Designing a minibinder against a PadR family regulator

The surface this binder covers combines a helical stretch, rich in glycine and carrying exposed tyrosines, with a neighbouring strand that bears arginine and lysine. It belongs to a PadR family transcriptional regulator from Actinomycetes. All structures and outcomes here are computed, with each effect judged from a predicted interface and none measured.

Target sequence: MPVNSLPAEWLRGTLSLCVLGLLSEGDSYGYAITERLEEAGLGVIKGGTLYPLLARLESQQLVEPVWRSGQGPDRKYLHLTDAGRSELTDLRSRWKRFASTVDSLAHGRTKDDHGG

Starting binder, 63 residues: SRLRRRILRVFERLSPAAAQDHDEVEAALKADGLSPETVDSVLWSMAEHPPFDVEEFLRTLPQ

Predicted structure:
């Protein structure tokens, strides 16, 4: 019973957009990001996929670490930077056009589909 | 420390190749019952500092 039925290439190509989108809602950390992605229906995102992606986003300065210290244990949170917000805005726009194009091509052209 | 020893024991049970595989390490740490915080910390280090050296990681843990 596969919970994650998405083609692997689709997930790999879109995951950074999804992660940046989650971080636009507020700071988060690796485990919480995994849970949110699973709750959203993207299936189980393994650490071998997520953590290298997060490290790349950080190296690109699209996200930055925020250490939550105080009375509890330190944890590495990620904060979406101004550069990251700009990238997200651009990716949202390009994704909208890309997704529409892919959908149109995948359905093919049929002259008789206007009833349904 | 008990946490240091638990982490070392997990890695001692992994082959050298498995000890460098994020998914194998994640599964092994979870199977040992280590906290999400610990799993998160190890996986971050593996992504940032390949090849992963568990002894070196343990020296960098916050106090």
């Amino acid at each position: 019973m596969p919970v994650n039925s998405l083609p692997a290439e689709w997930l790999r190509g879109t995951l950074s957009l999804c992660v940046l989108g989650l971080l636009s809602e507020g700071d988060s950390y690796g485990y919480a990001i995994t849970e949110r992605l699973e709750e959203a229906g993207l299936g189980v995102i393994k650490g071998g996929t997520l953590y290298p992606l997060l490290a790349r986003l950080e190296s690109q300065q699209l996200v930055e670490p925020v250490w939550r210290s105080g009375q509890g244990p330190d944890r590495k949170y990620l904060h979406l930077t101004d550069a990251g917000r700009s990238e997200l805005t651009d990716l949202r726009s390009r994704w909208k056009r890309f997704a529409s194009t892919v959908d149109s091509l995948a359905h093919g052209r049929t002259k008789d589909d206007h009833g349904g | 420390s008990r946490l240091r020893r638990r982490i070392l024991r997990v890695f001692e049970r992994l082959s050298p190749a498995a000890a460098q595989d994020h998914d194998e390490v994640e599964a092994a740490l979870k199977a040992d019952g280590l906290s999400p915080e610990t799993v998160d910390s190890v996986l971050w280090s593996m992504a940032e500092h390949p090849p992963f050296d568990v002894e070196e990681f343990l020296r960098t843990l916050p106090q």

At the outset, the binder's third helix lies along target K46, G47 and G48. Its fourth helix brings D40, L43, W44 and A47 against target Y51, with W44 also reaching L54, A55, K76 and L78. Each variant is built on and compared with the current lead, the best design so far, which is initially this one.

With D23H, predicted binding is weaker. The binder's aspartate, on the third helix, rests against target K46 and hydrogen bonds to the backbone of G48. Histidine gives up the negative charge beside that lysine, but the variant cannot be placed reliably, so its contacts offer no explanation.

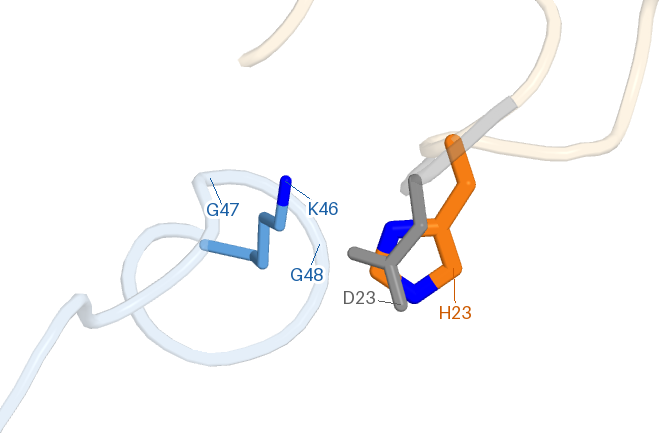
D23H beside target K46, G47 and G48, with the old side chain gray, the new one orange and target residues blue. Throughout, dashed lines are the polar contacts of just the one model drawn; a bond that most other predictions lack is treated as absent in the text.

D40E/S41D, on the fourth helix, comes out far ahead in the prediction. Binder D40 packs against and hydrogen bonds to target Y51. Glutamate, one methylene longer, keeps this and adds packing on G30, hydrogen bonds to the G30 and Y31 backbone, and a salt bridge with R75. Binder position 41 goes from no consistent contact to its own salt bridge with R75, while binder E37 loses its bridge. The arginine seems to suit these new acidic partners, though the gain belongs to the pair. This becomes the current lead.

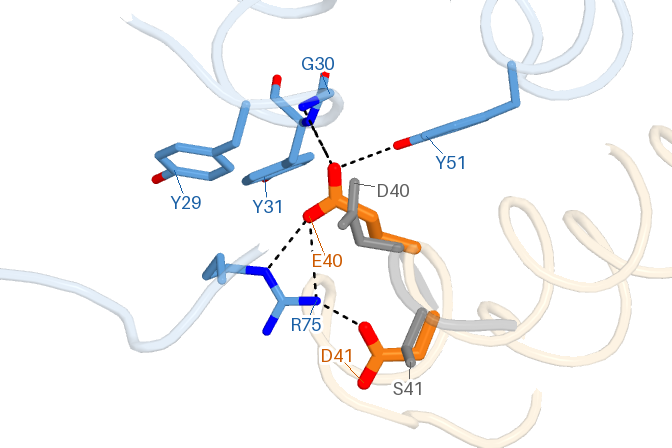
D40E/S41D with target Y29, G30, Y31, Y51 and R75.

E37L is predicted to improve binding. Binder E37 now only packs on target R75 and makes a backbone hydrogen bond to it, whereas leucine lies against Y29, Y31 and R75. With other acids pairing with the arginine, a nonpolar group beside the tyrosine rings is probably more useful. Binder D23 slips from K46 and G48, but the replacement is carried forward.

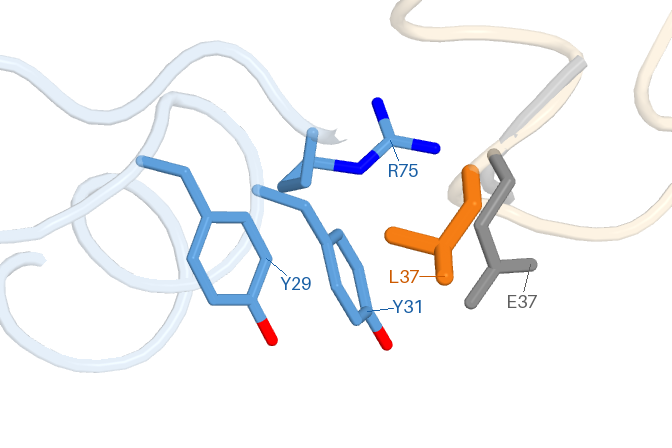
E37L with target Y29, Y31 and R75.

For P36N/D41H, predicted affinity is lower. Binder N36 keeps the proline's contact with target Y31 and adds a hydrogen bond to R75, while H41 trades the R75 salt bridge for a hydrogen bond to the D74 backbone. The third helix gains contacts, but binder L37 leaves Y29 and E40 loses part of its hold on G30 and Y31. The lost ion pair may matter, as may the loss of a rigid proline near the helix's start.

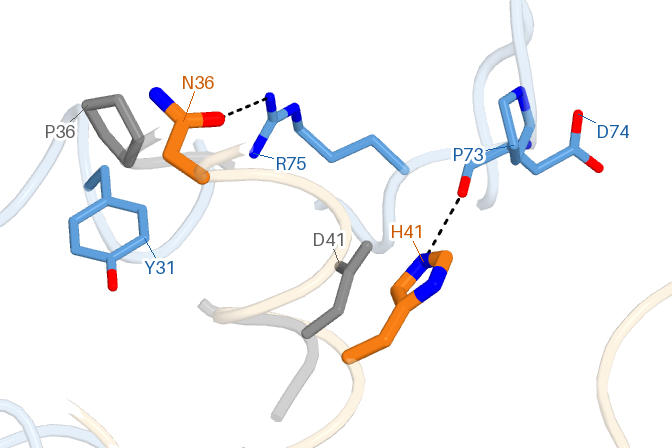
P36N/D41H with target Y31, P73, D74 and R75.

V39I/E40D is predicted to weaken binding greatly. Neither valine nor isoleucine at binder position 39 touches the target consistently. The shorter D40 keeps the glutamate's hydrogen bonds and salt bridge but stops packing on target G30. Binder A47 also leaves P52, while the third helix gains contacts. A poorer fit is plausible, though these modest shifts hardly explain so large a drop.

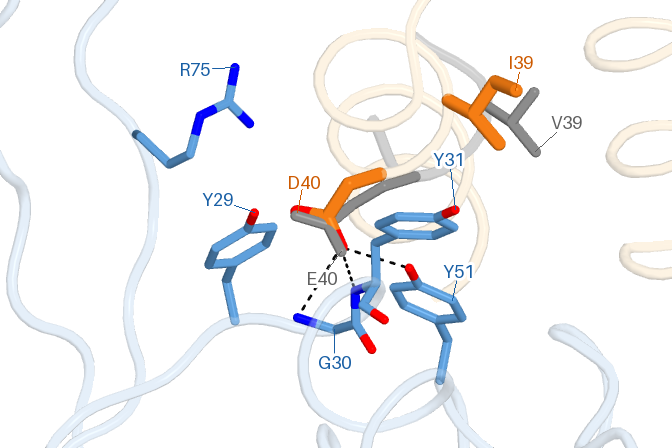
E40D, from V39I/E40D, with target Y29, G30, Y31, Y51 and R75.

D23E/E40D falls far behind in the prediction. Binder E23 packs on target K46, which the aspartate only grazes in the current lead. D40 still bonds to Y51 and the Y31 backbone, but loses both G30 and the R75 salt bridge. That suggests aspartate is too short to hold these partners together, although E23 may share the blame.

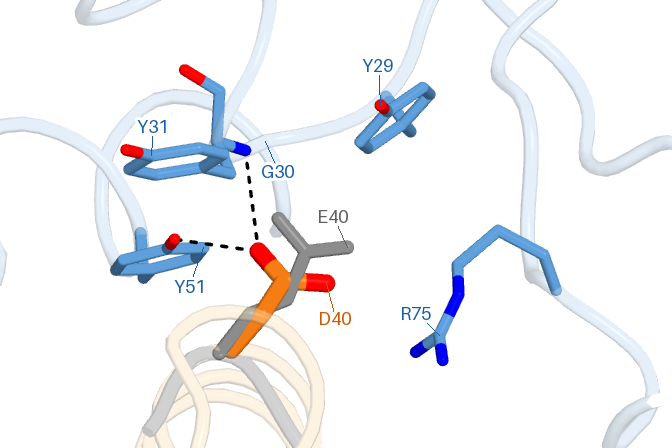
E40D, from D23E/E40D, with target Y29, G30, Y31, Y51 and R75.

Predicted binding is weaker for D23N/L37A. Binder N23 packs on target K46 and hydrogen bonds to the G48 backbone, more contact than D23 currently makes. Alanine at 37, however, merely brushes Y31, where leucine covers Y29, Y31 and R75. The lost packing is a likely cause, but removing the charge at 23 could contribute.

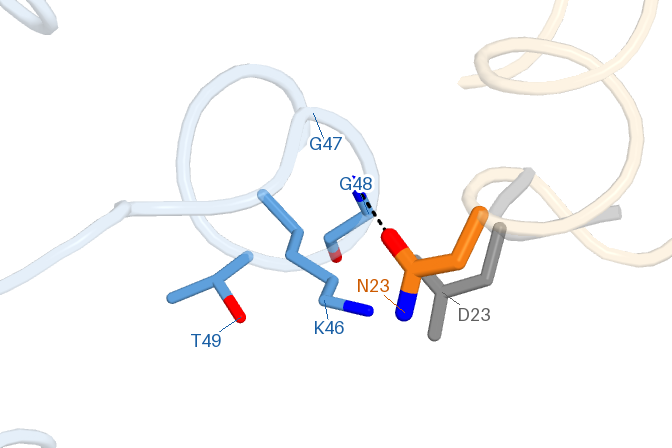
D23N, from D23N/L37A, with target K46, G47, G48 and T49.

E40Q is predicted to impair binding severely. Binder Q40 has nearly the shape of glutamate and still bonds to the backbone of target G30 and Y31. It loses the R75 salt bridge, the Y51 hydrogen bond and the packing on G30. Binder D41 also lets go of R75, and W44 of A55. Since this replacement comes alone, it suggests that length is not enough and the carboxylate itself matters.

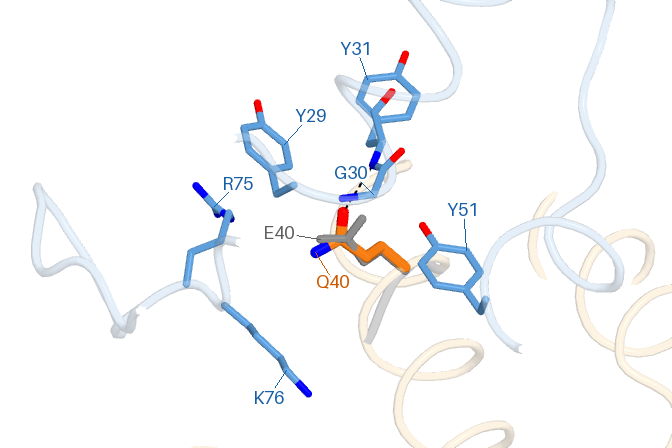
E40Q with target Y29, G30, Y31, Y51, R75 and K76.

With E26D/E40D, predicted affinity is much lower. In the current lead, binder E26 hydrogen bonds to the backbone of target G47, and E40 spans G30, Y31, Y51 and R75. Shortening both could leave them out of reach, but there is no dependable model of this complex to confirm it.

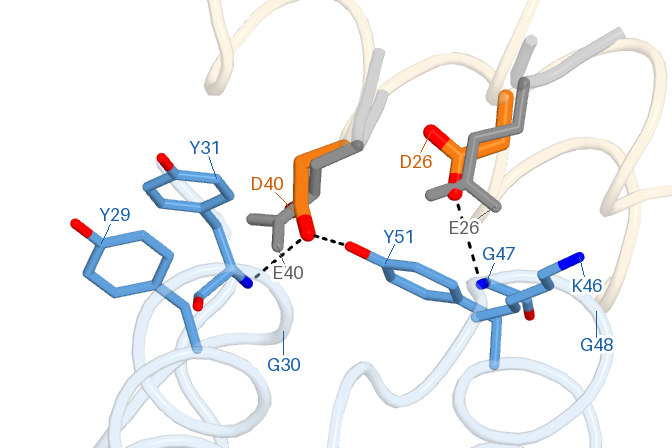
E26D/E40D with target Y29, G30, Y31, K46, G47, G48 and Y51.

H22G is predicted to strengthen binding. The binder's histidine packs on target G48 and P52, while glycine hardly meets G48. Next door, binder D23 regains its contact with K46 and its hydrogen bond to the G48 backbone. Removing the ring may let the third helix settle better, even though glycine usually costs helix stability. This variant becomes the current lead.

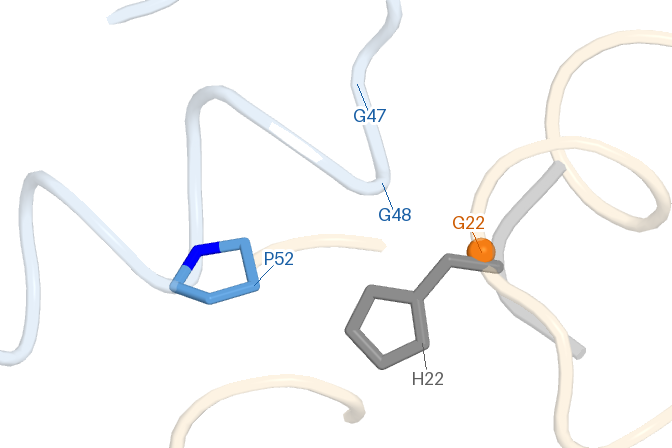
H22G with target G47, G48 and P52.

L37F/A47I leaves predicted binding about the same. Binder F37 covers target Y29 and R75, as leucine does in the current lead, and I47 meets Y51 and P52, as alanine does. Binder W44 loses L78, and E48 moves away from the like-charged target E58. The larger side chains find no new partners, which may be why nothing is gained. The lead is unchanged.

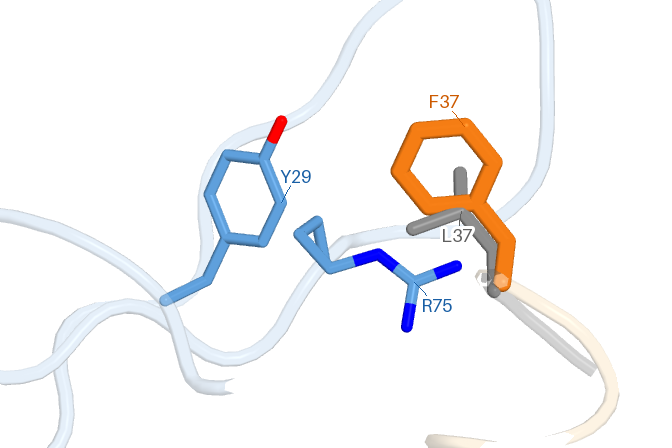
L37F, from L37F/A47I, with target Y29 and R75.

L37E/A47M comes out far behind in the prediction. Binder M47 adds target A55 to the alanine's contacts with Y51 and P52, but E37 loses Y29 and packs on R75 without a salt bridge. Given the earlier result for E37L, the returning acid probably accounts for some of the loss. Methionine's share is unknown.

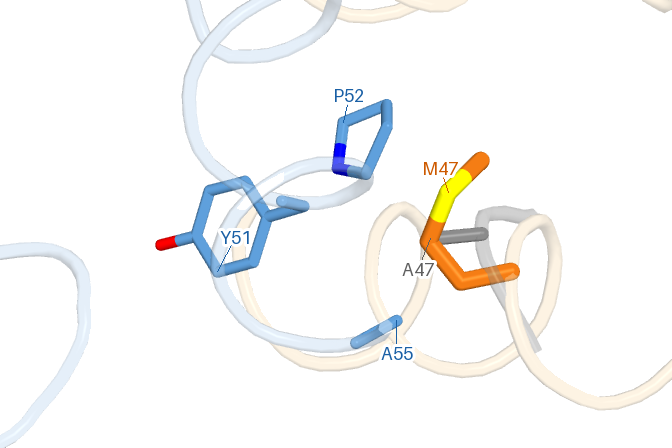
A47M, from L37E/A47M, with target Y51, P52 and A55.

E40K makes predicted binding much weaker. The binder's glutamate accepts hydrogen bonds and pairs with target R75. Lysine cannot accept those bonds and would presumably repel the arginine, though the variant's position is too uncertain to read contacts from.

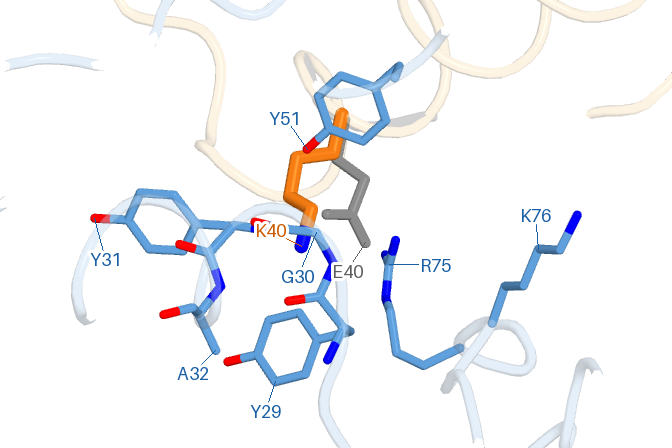
E40K laid onto the earlier design's pose, with target Y29, G30, Y31, A32, Y51, R75 and K76.

For L37F/L43M, predicted affinity is essentially unchanged. Binder F37 again takes over the leucine's contacts with target Y29 and R75, and M43 lies on G47 and Y51 just as L43 does. Both sites appear to tolerate another sizeable nonpolar residue, and the current lead stays.

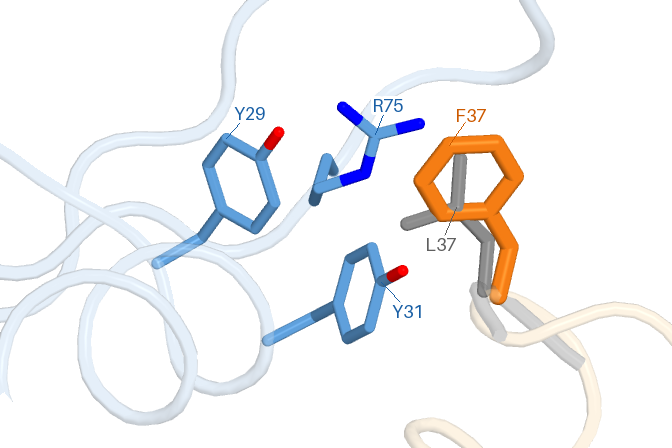
L37F, from L37F/L43M, with target Y29, Y31 and R75.

D23A is predicted to weaken binding. Alanine only skims target K46 and G48, giving up the binder aspartate's packing and its hydrogen bond to the G48 backbone. Together with D23H, this suggests that a small acid suits the spot beside the lysine.

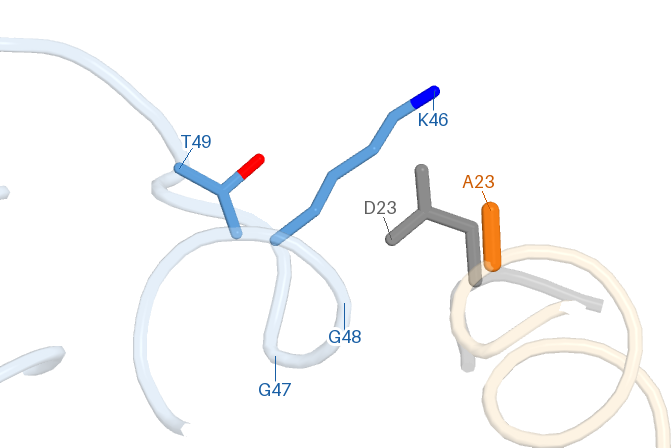
D23A with target K46, G47, G48 and T49.

With E40A, predicted affinity is far lower. The binder's methyl group scarcely reaches target Y51, and the glutamate's links to G30, Y31 and R75 vanish. This fits the view that the site needs both reach and negative charge.

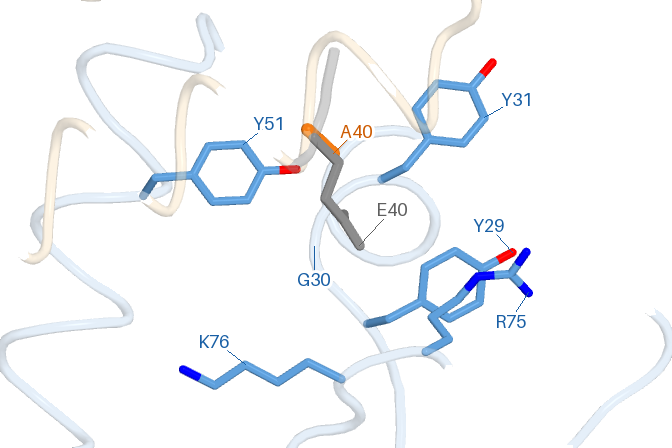
E40A with target Y29, G30, Y31, Y51, R75 and K76.

The best design overall carries H22G/E37L/D40E/S41D. Its predicted binding is much stronger than that of the starting binder, and its interface is modelled with confidence.

Final binder: SRLRRRILRVFERLSPAAAQDGDEVEAALKADGLSPLTVEDVLWSMAEHPPFDVEEFLRTLPQ

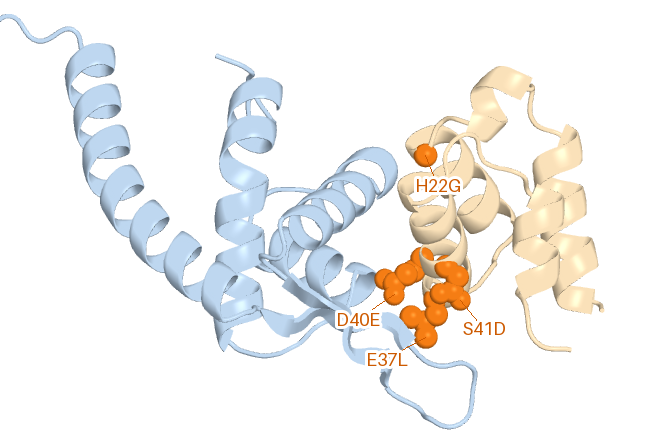
The final complex, with the target pale blue, the binder pale orange and side chains that differ from the start as orange spheres.

Above all, the predictions favor glutamate at binder position 40, where it joins the backbone of target G30 and Y31 to Y51 and R75. Glutamine, alanine and lysine each bring a large predicted loss, as does every variant that returns to aspartate, though always with another replacement. Around that anchor, the favored design has an acid at 41 for R75 and a sizeable nonpolar residue at 37 against Y29. Leucine serves there and phenylalanine appears tolerated, while glutamate and probably alanine are best avoided.

On the binder's third helix, the predictions prefer glycine to histidine at 22 and keep aspartate at 23 for target K46 and G48, with E26 bonding to the G47 backbone. Binder L43, W44 and A47 form the nonpolar cover over target Y51. W44 is never varied, so its importance is inferred from its contacts alone, and variants with methionine at 43 or larger residues at 47 show no predicted gain.